# Side-chain replacements in a minibinder against a bacterial archease

The surface covered by the binder, on a bacterial archease domain-containing protein, had two adjoining parts. One was a helix displaying a tyrosine among acidic side chains. The other consisted of strands and a loop, where alanines lay between charged residues and a tryptophan–histidine pair.

Target sequence: MRQPRHRFGEHTGEVELTVEAPSLAALFEEAARALAELQAEDAGGAPTRSEERITLTSSDRDALLVDWLNELVYHGEVNKCVYADVTVARIDERELEAIVRGREPLAPRTAVKAATWHGLRIRSCDDGVEATVVLDV

Starting binder, 65 residues: GELTLEEIERILEILDRAIEEAQSEEEPRAAFRYRVAVINYRLGAMSYEDVLREARAYLEAVARR

Backbone model:
């Protein structure tokens, strides 16, 4: 079984996030974990906020991924937390329902301003999916 | 029109402050969407027309305060 994983590439003002996972749901969960890890050293600690429900509808899965990450950026900025504890309850090519739990970070790292369309790509292969997303920091 | 780098940076600074001051549920989200549009425009991933659309939505949200 292919395990979810991610890696970062960095340039001035940008971070390129690459994620791979065995399913679209796992890809979105891993992308959220990667975002939280970038935002705080202590992102993996226990949640400190009650769970929240996020629902999204987008035109296709590329748009859905960008909208997903931007929703997490927005909520993180407004609520002053990071969201590493994520369960995608339902997802298809256009719709997402997820349960998230935030954590107020004690060790903030990188301020993420947006997930962008620049160079955005999702590819399916025999054993999973891979995405590349450029984040503006 | 087009935006210069100086204008882009000034708009982003204003929107960062607007999001930080979360006094209205609609205004911070509109500012965030506008920020996303300006960032994508700077990267060549959105058009000036996309930026104007989000700017108008933001100004409408501010006017409803």
């Amino acid at each position: 079984m292919r395990q979810p994983r991610h890696r970062f590439g960095e340039h001035t003002g940008e971070v390129e996030l690459t994620v791979e996972a065995p399913s679209l749901a796992a890809l979105f969960e891993e992308a959220a974990r990667a975002l939280a890890e970038l935002q705080a050293e202590d992102a993996g600690g226990a949640p400190t906020r009650s769970e929240e429900r996020i629902t999204l509808t987008s035109s296709d899965r590329d748009a859905l991924l960008v909208d997903w990450l931007n929703e997490l950026v927005y909520h993180g900025e407004v609520n002053k937390c990071v969201y590493a504890d994520v369960t995608v309850a339902r997802i298809d090519e256009r719709e997402l329902e997820a349960i998230v739990r935030g954590r107020e970070p004690l060790a903030p790292r990188t301020a993420v301003k947006a997930a962008t369309w620049h160079g955005l790509r999702i590819r399916s292969c025999d054993d999973g999916v891979e995405a590349t997303v450029v984040l503006d920091v | 029109g087009e935006l210069t780098l100086e204008e882009i940076e000034r708009i982003l600074e204003i929107l960062d402050r607007a999001i930080e001051e979360a006094q209205s549920e609609e205004e911070p989200r509109a500012a965030f969407r506008y920020r996303v549009a300006v960032i994508n425009y700077r990267l060549g991933a959105m058009s000036y027309e996309d930026v104007l659309r989000e700017a108008r939505a933001y100004l409408e949200a501010v006017a409803r305060r």

The binder's second helix ran across this surface, from target Tyr74 and Glu77, past Lys113 and Asp136, to Trp117 and His118. All structures, and all judgements of whether binding rose, fell or held, came from computation rather than measurement. At each step a script made replacements in the parent, the best design so far, and these were carried forward only if the variant improved on it.

## Step 1: Ile19 to Lys and Phe32 to Tyr

Binder Ile19, in the first helix, rested on target Glu77, while Phe32, in the second, lay against target Asn70, Val73 and Tyr74. The predicted interaction was essentially unaffected by the replacements. Tyr32 kept the ring contacts and hydrogen-bonded to target Asn70, but Lys19 only grazed target Glu77, and binder Asp16 lost its salt bridge to target Lys113. Gains and losses may have cancelled, and the parent was retained.

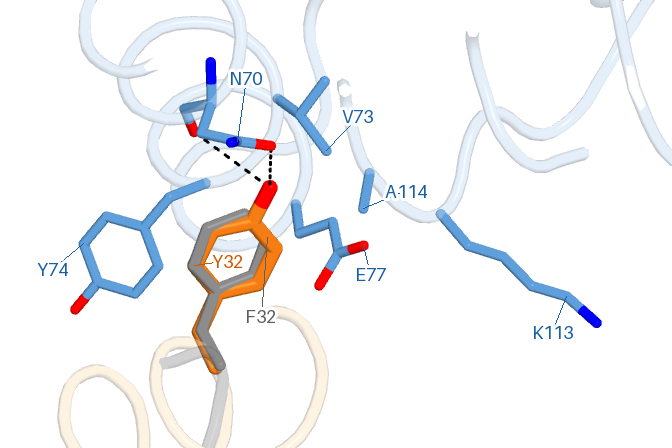
Binder Phe32 to Tyr near target Asn70, Val73 and Tyr74, with the old side chain gray, the new one orange and target residues blue. Dashes in these pictures mark polar contacts in a single prediction; the description keeps to bonds found in a majority of the models.

## Step 2: Phe32 to Leu and Leu43 to Phe

Binder Phe32 sat on the target helix, and Leu43, late in the second helix, touched target Thr116 and His118. The variant's predicted affinity was far lower than the parent's. Leu32 met target Tyr74 and Glu77 but left Asn70 and Val73. Phe43 spread onto target Glu14, Val134 and Asp136, without leucine's backbone hydrogen bond to His118. Either change in shape could have unseated the helix.

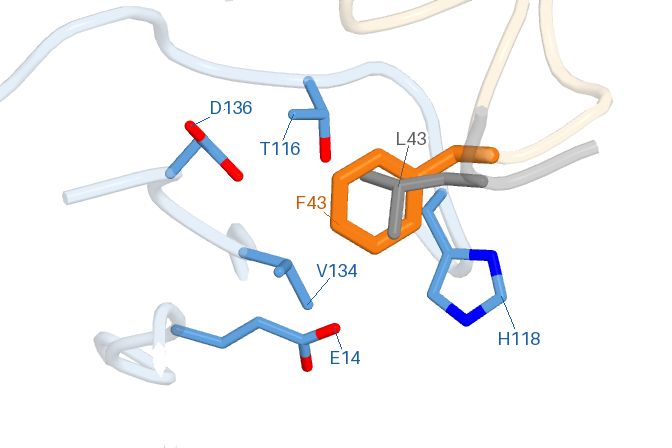
Binder Leu43 to Phe among target Glu14, Thr116, His118, Val134 and Asp136.

## Step 3: Ile19 to Val and Leu43 to Glu

Binder Ile19 contacted target Glu77, and Leu43 covered target Thr116 and His118. In the model, this variant bound far less well than the parent. Val19 preserved its contact, whereas Glu43 gave up the packing and approached target Glu14 and Asp136. Repulsion among these carboxylates was the likely cost.

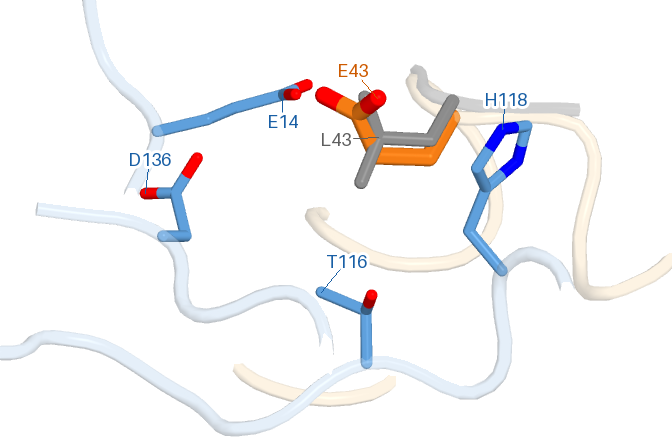
Binder Leu43 to Glu beside target Glu14, Thr116, His118 and Asp136.

## Step 4: Phe32 to Leu and Arg35 to Lys

Binder Phe32 lay against target Tyr74 and its neighbours. One turn along, Arg35 formed a salt bridge with target Glu77 and a hydrogen bond to the backbone of target Lys113. According to the structural model, the replacements sharply decreased binding. The binder could not be placed reliably, so the cause was uncertain, although lysine is generally less able than arginine to engage several partners.

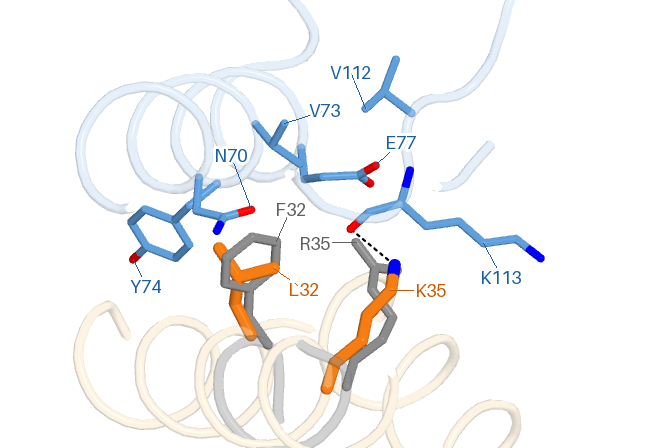
Binder Phe32 to Leu and Arg35 to Lys, with target Asn70, Tyr74, Glu77 and Lys113.

## Step 5: Glu25 to Leu and Arg29 to Lys

Early in the second helix, binder Glu25 brushed target Tyr74, while Arg29 lay on that residue and paired with target Glu71. The prediction was a probable impairment. Lys29 reproduced arginine's contacts and Leu25 made no lasting ones. Further away, binder Ile19 lost its packing, and Asp16 and Arg42 their salt bridges, for reasons the local contacts did not reveal.

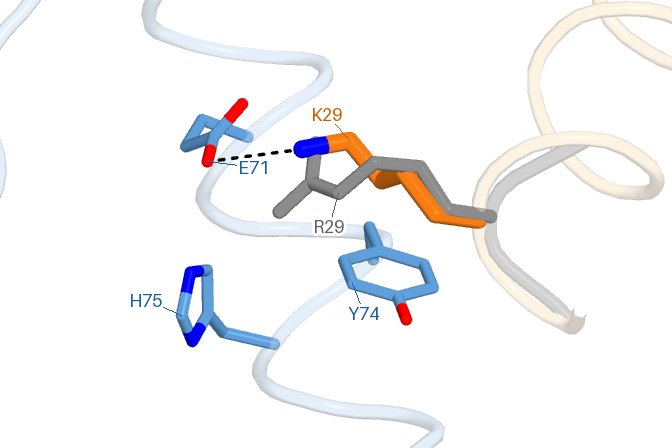
Binder Arg29 to Lys near target Glu71, Tyr74 and His75.

## Step 6: Ile39 to Ala and Asn40 to Arg

In the second helix, binder Ile39 nestled against target Lys113, Ala114 and Asp136. Asn40 touched target Thr116 and hydrogen-bonded to the backbone of Trp117. With these replacements, the modelled complex seemed much more loosely bound. Ala39 scarcely reached the target, and Arg40 traded asparagine's contacts for a salt bridge with target Asp67. That bridge apparently could not repay the loss of close fit.

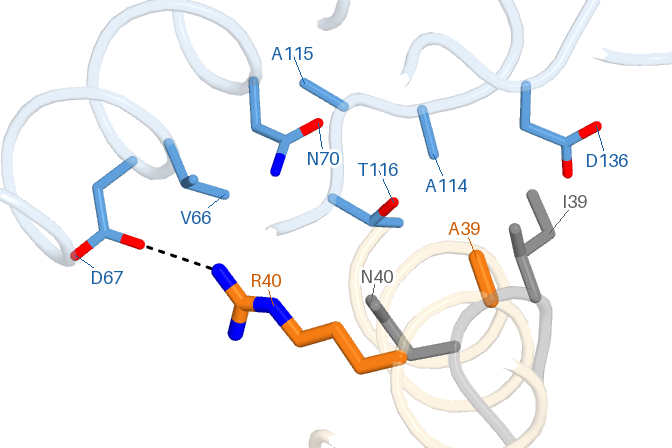
Binder Ile39 to Ala and Asn40 to Arg, with target Asp67, Ala114, Thr116 and Asp136.

## Step 7: Arg35 to Ala and Arg42 to Ile

Binder Arg35 and Arg42 paired with target Glu77 and Asp136, respectively. The computed interaction suffered greatly. Neither new residue held a contact, binder Asp16 and Ile19 lost theirs, and binder Glu20 came near target Glu77. Removing both positive charges probably left the binder poorly matched to this acidic surface.

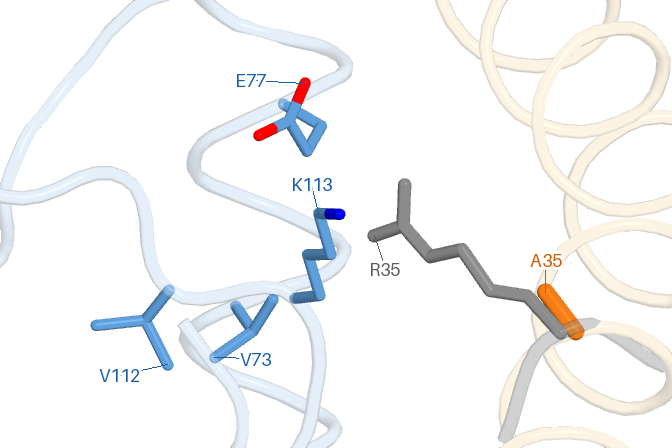
Binder Arg35 to Ala near target Val73, Glu77 and Lys113.

## Step 8: Met46 to Lys and Ala57 to Pro

Binder Met46, in the loop after the second helix, skimmed target Trp117, while Ala57, in the third helix, had no regular partner on the target. Predicted affinity was higher than the parent's, and this variant became the parent. Lys46 settled on target Trp117, as did binder Asn40, while Pro57 stayed out of contact. Lysine's long, positively charged side chain suits an indole face and may explain the gain, though an indirect effect of the proline could not be excluded.

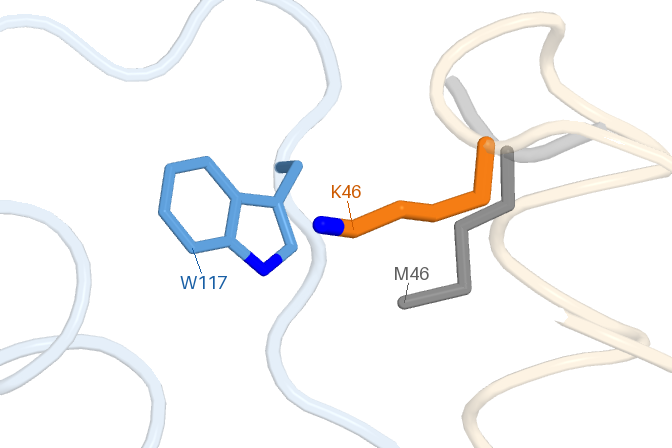
Binder Met46 to Lys beside target Trp117.

## Step 9: Glu25 to Lys and Phe32 to Asn

Binder Glu25 grazed target Tyr74, and Phe32 covered target Asn70, Val73 and Tyr74. The variant was predicted to fall far short of the parent in binding. Lys25 remained marginal, Asn32 retained only target Tyr74, and binder Arg35 and Asp16 lost their hold on target Lys113. A small amide probably could not fill the ring's place.

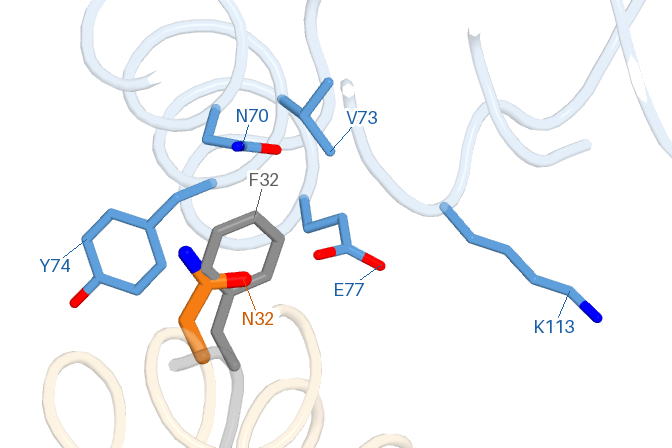
Binder Phe32 to Asn with target Asn70, Val73 and Tyr74.

## Step 10: Val36 to Ile and Leu43 to Glu

Binder Val36, midway along the second helix, touched target Asn70, and Leu43 lay on target Thr116 and His118. The model indicated decreased binding. Ile36 kept its contact, but Glu43 again faced target Glu14 and Asp136, and neighbouring binder residues lost packing on target Trp117 and His118. As in step 3, charge repulsion was a plausible cause.

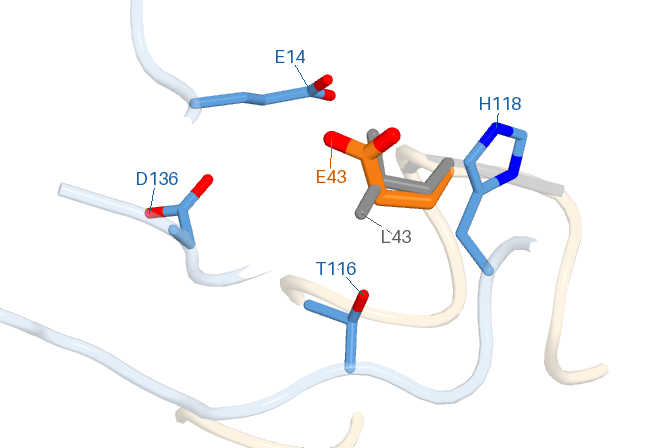
Binder Leu43 to Glu among target Glu14, Thr116, His118 and Asp136.

## Step 11: Pro28 to Trp and Arg29 to Tyr

Binder Pro28, early in the second helix, only just reached target Tyr74, whereas Arg29 lay on it and paired with target Glu71. A large impairment was predicted. Trp28 covered target Tyr74, Glu77 and Val78, and Tyr29 replaced the salt bridge with a hydrogen bond. Binder Arg33 and Val36 gained contacts while Asp16, Ile19 and Arg35 lost some, suggesting that the bulky rings shifted the binder.

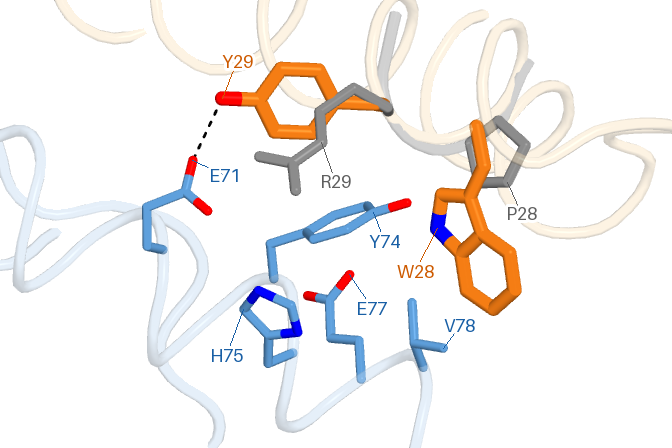
Binder Pro28 to Trp and Arg29 to Tyr, with target Glu71, Tyr74, Glu77 and Val78.

## Step 12: Arg29 to Lys and Asn40 to Gln

Binder Arg29 engaged target Glu71 and Tyr74, and Asn40 engaged target Thr116 and Trp117. The computed complex seemed far more loosely bound. Both new residues kept those partners, so the contacts did not explain the result. Lys29 had also featured in the setback of step 5, but was never tested alone.

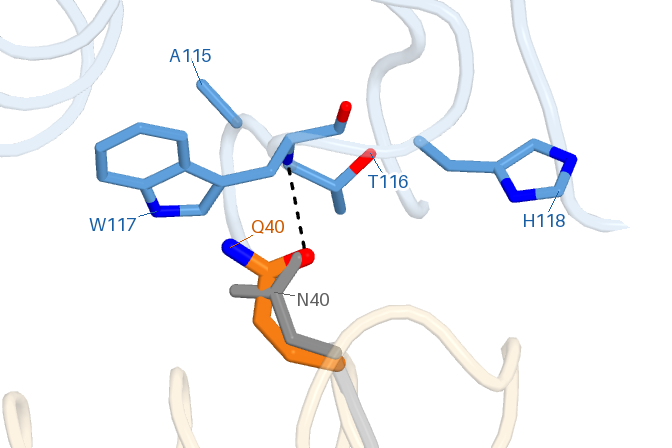
Binder Asn40 to Gln near target Thr116, Trp117 and His118.

## Step 13: Glu13 to Arg and Tyr34 to Leu

Neither binder Glu13, in the first helix, nor Tyr34, in the second, touched the target consistently. The modelled interaction was about the same, and the parent was kept. The new side chains also stayed clear of the target, which probably explained the tolerance.

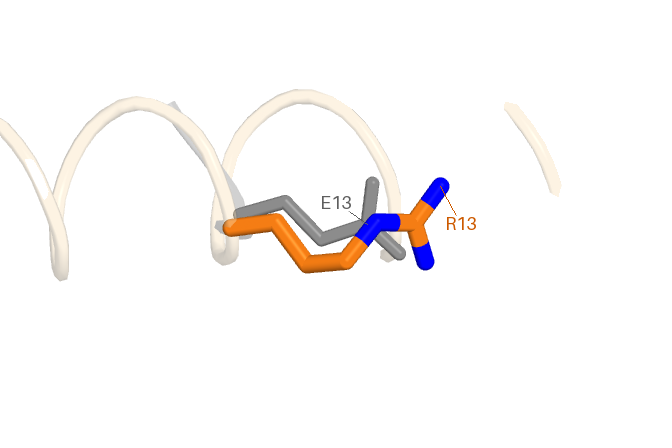
Binder Glu13 to Arg, with no target residue near enough to be drawn.

## Step 14: Asp16 to Glu and Leu43 to Trp

Binder Asp16, in the first helix, paired with target Lys113, and Leu43 rested on target Thr116 and His118. Computed affinity was lower than the parent's. Glu16 lost the salt bridge. Trp43 kept leucine's partners, reached target Glu14 and hydrogen-bonded to target Asp136, but binder Asn40 no longer lay against target Trp117. The indole may have been too large for the site.

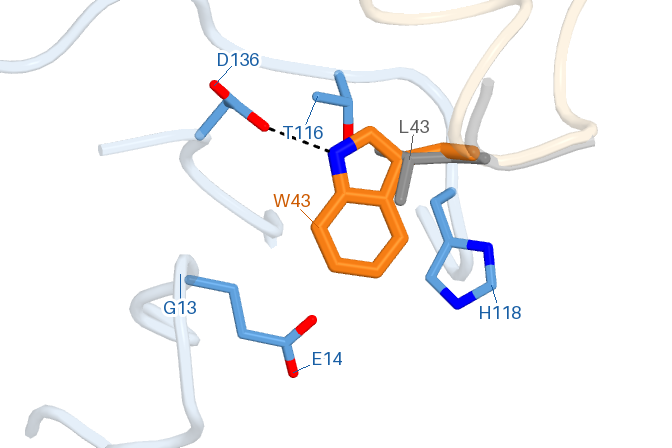
Binder Leu43 to Trp with target Glu14, Thr116, His118 and Asp136.

## Step 15: Asp16 to Gly and Ala45 to Ser

Binder Asp16 bridged to target Lys113, and Ala45, in the loop, fitted against target Trp117 and His118. The variant underperformed the parent in predicted binding. Gly16 made no persistent contact, and Ser45 exchanged packing on target His118 for a hydrogen bond to its backbone. Glycine may have loosened the first helix, or the hydroxyl may have suited the aromatic patch poorly.

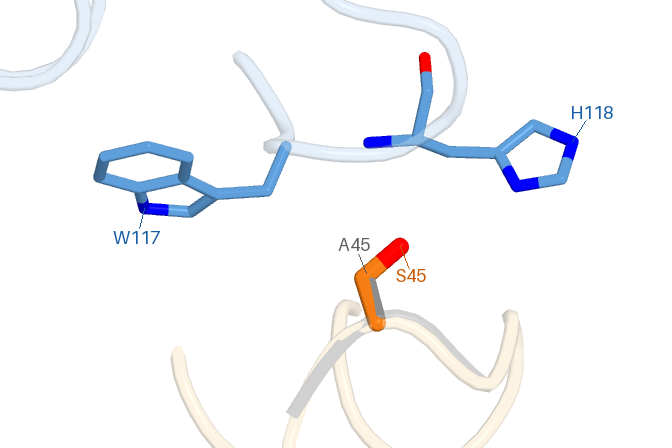
Binder Ala45 to Ser beside target Trp117 and His118.

## Step 16: Arg29 to Val and Arg35 to Glu

Binder Arg29 and Arg35 formed salt bridges with target Glu71 and Glu77, respectively. According to the model, binding decreased steeply. No dependable arrangement of the complex emerged. Removing both cations and offering a carboxylate to an acidic helix was presumably unfavourable.

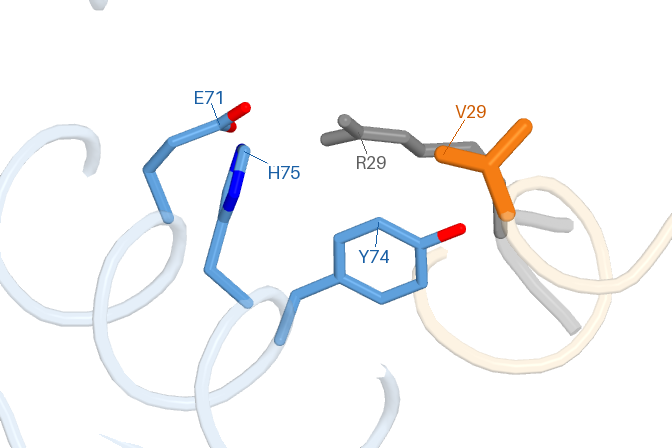
Binder Arg29 to Val near target Glu71, Tyr74 and His75.

## Step 17: Ile39 to Asp and Lys46 to Arg

Binder Ile39 touched target Lys113, Ala114 and Asp136, and Lys46 lay on target Trp117. The computation pointed to a severe impairment. Arg46 preserved its contact, but Asp39 retained only the like-charged target Asp136, and binder Asp16, Ile19 and Arg35 lost contacts. Repulsion and lost nonpolar packing at position 39 seemed the likelier explanation.

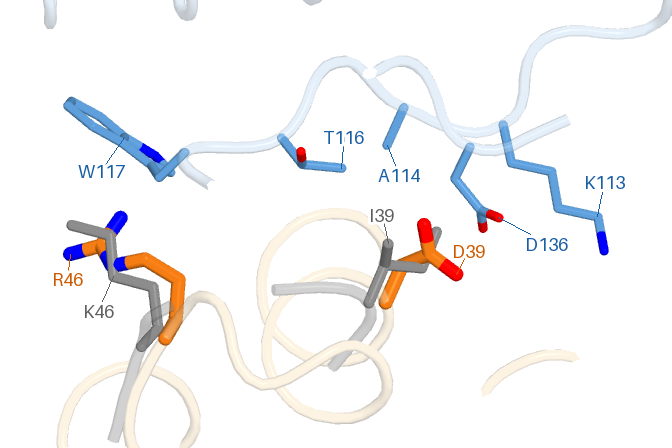
Binder Ile39 to Asp and Lys46 to Arg, with target Lys113, Ala114, Trp117 and Asp136.

## Step 18: Asp16 to Ser and Pro28 to Ala

Binder Asp16 paired with target Lys113, and Pro28 lightly touched target Tyr74. The modelled complex seemed much more tightly bound, and both replacements were kept. Ala28 sat against target Tyr74 and binder Val36 reached target Ala114, while Ser16 had no stable partner. Alanine may have let the second helix seat more closely, although the replacements were not separated. The Asp16 salt bridge appeared dispensable here.

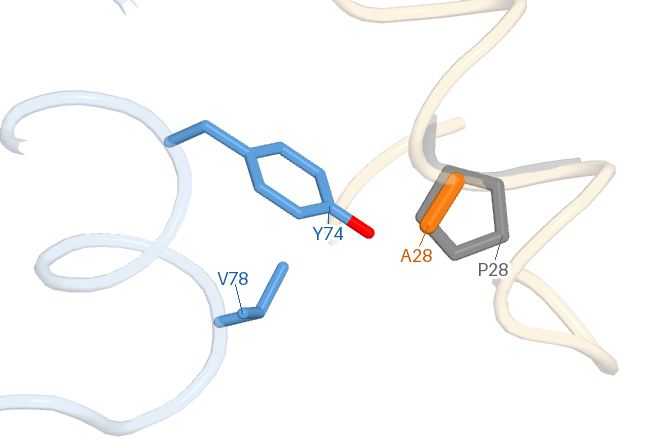
Binder Pro28 to Ala beside target Tyr74 and Val78.

## The resulting design and the target's preferences

The best design came from step 18. It carried Asp16 to Ser, Pro28 to Ala, Met46 to Lys and Ala57 to Pro, and was predicted to bind far better than the starting binder, with a confidently modelled interface.

Final sequence: GELTLEEIERILEILSRAIEEAQSEEEARAAFRYRVAVINYRLGAKSYEDVLREARPYLEAVARR

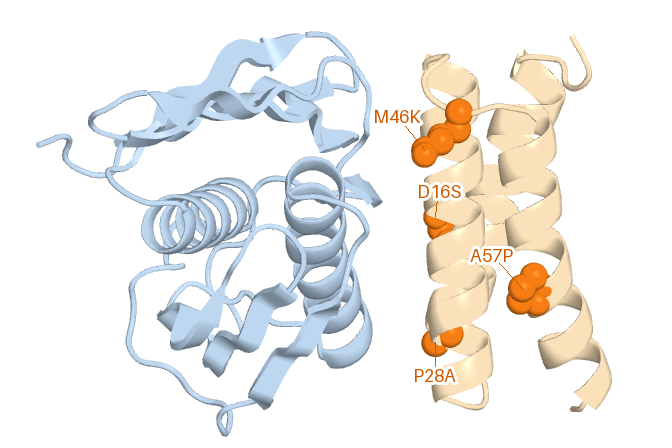
The final complex, with the target pale blue, the binder pale orange and side chains differing from the start as orange spheres.

Because replacements came in pairs, preferences at single positions remained inferences. The predictions favoured an interface carried by the binder's second helix. Its nonpolar centre comprised an aromatic ring at position 32 against target Asn70, Val73 and Tyr74, branched aliphatic residues at 36 and 39 near target Ala114, and leucine at 43 on target Thr116 and His118. Around it, binder arginines at 29, 35 and 42 matched target Glu71, Glu77 and Asp136, and binder Asn40 hydrogen-bonded to the backbone of target Trp117. At the edges, the favoured binder placed Ala28 on target Tyr74, and Ala45 and Lys46 on target Trp117, with serine sufficing at 16.

The predictions disfavoured acidic residues at binder positions 35, 39 and 43, smaller side chains at 32 and 39, longer ones at 40, and bulky rings at 28, 29 and 43. No variant that replaced an interface arginine fared well, even with lysine. Overall, they favoured close fit and matched charge over additional contacts from larger side chains.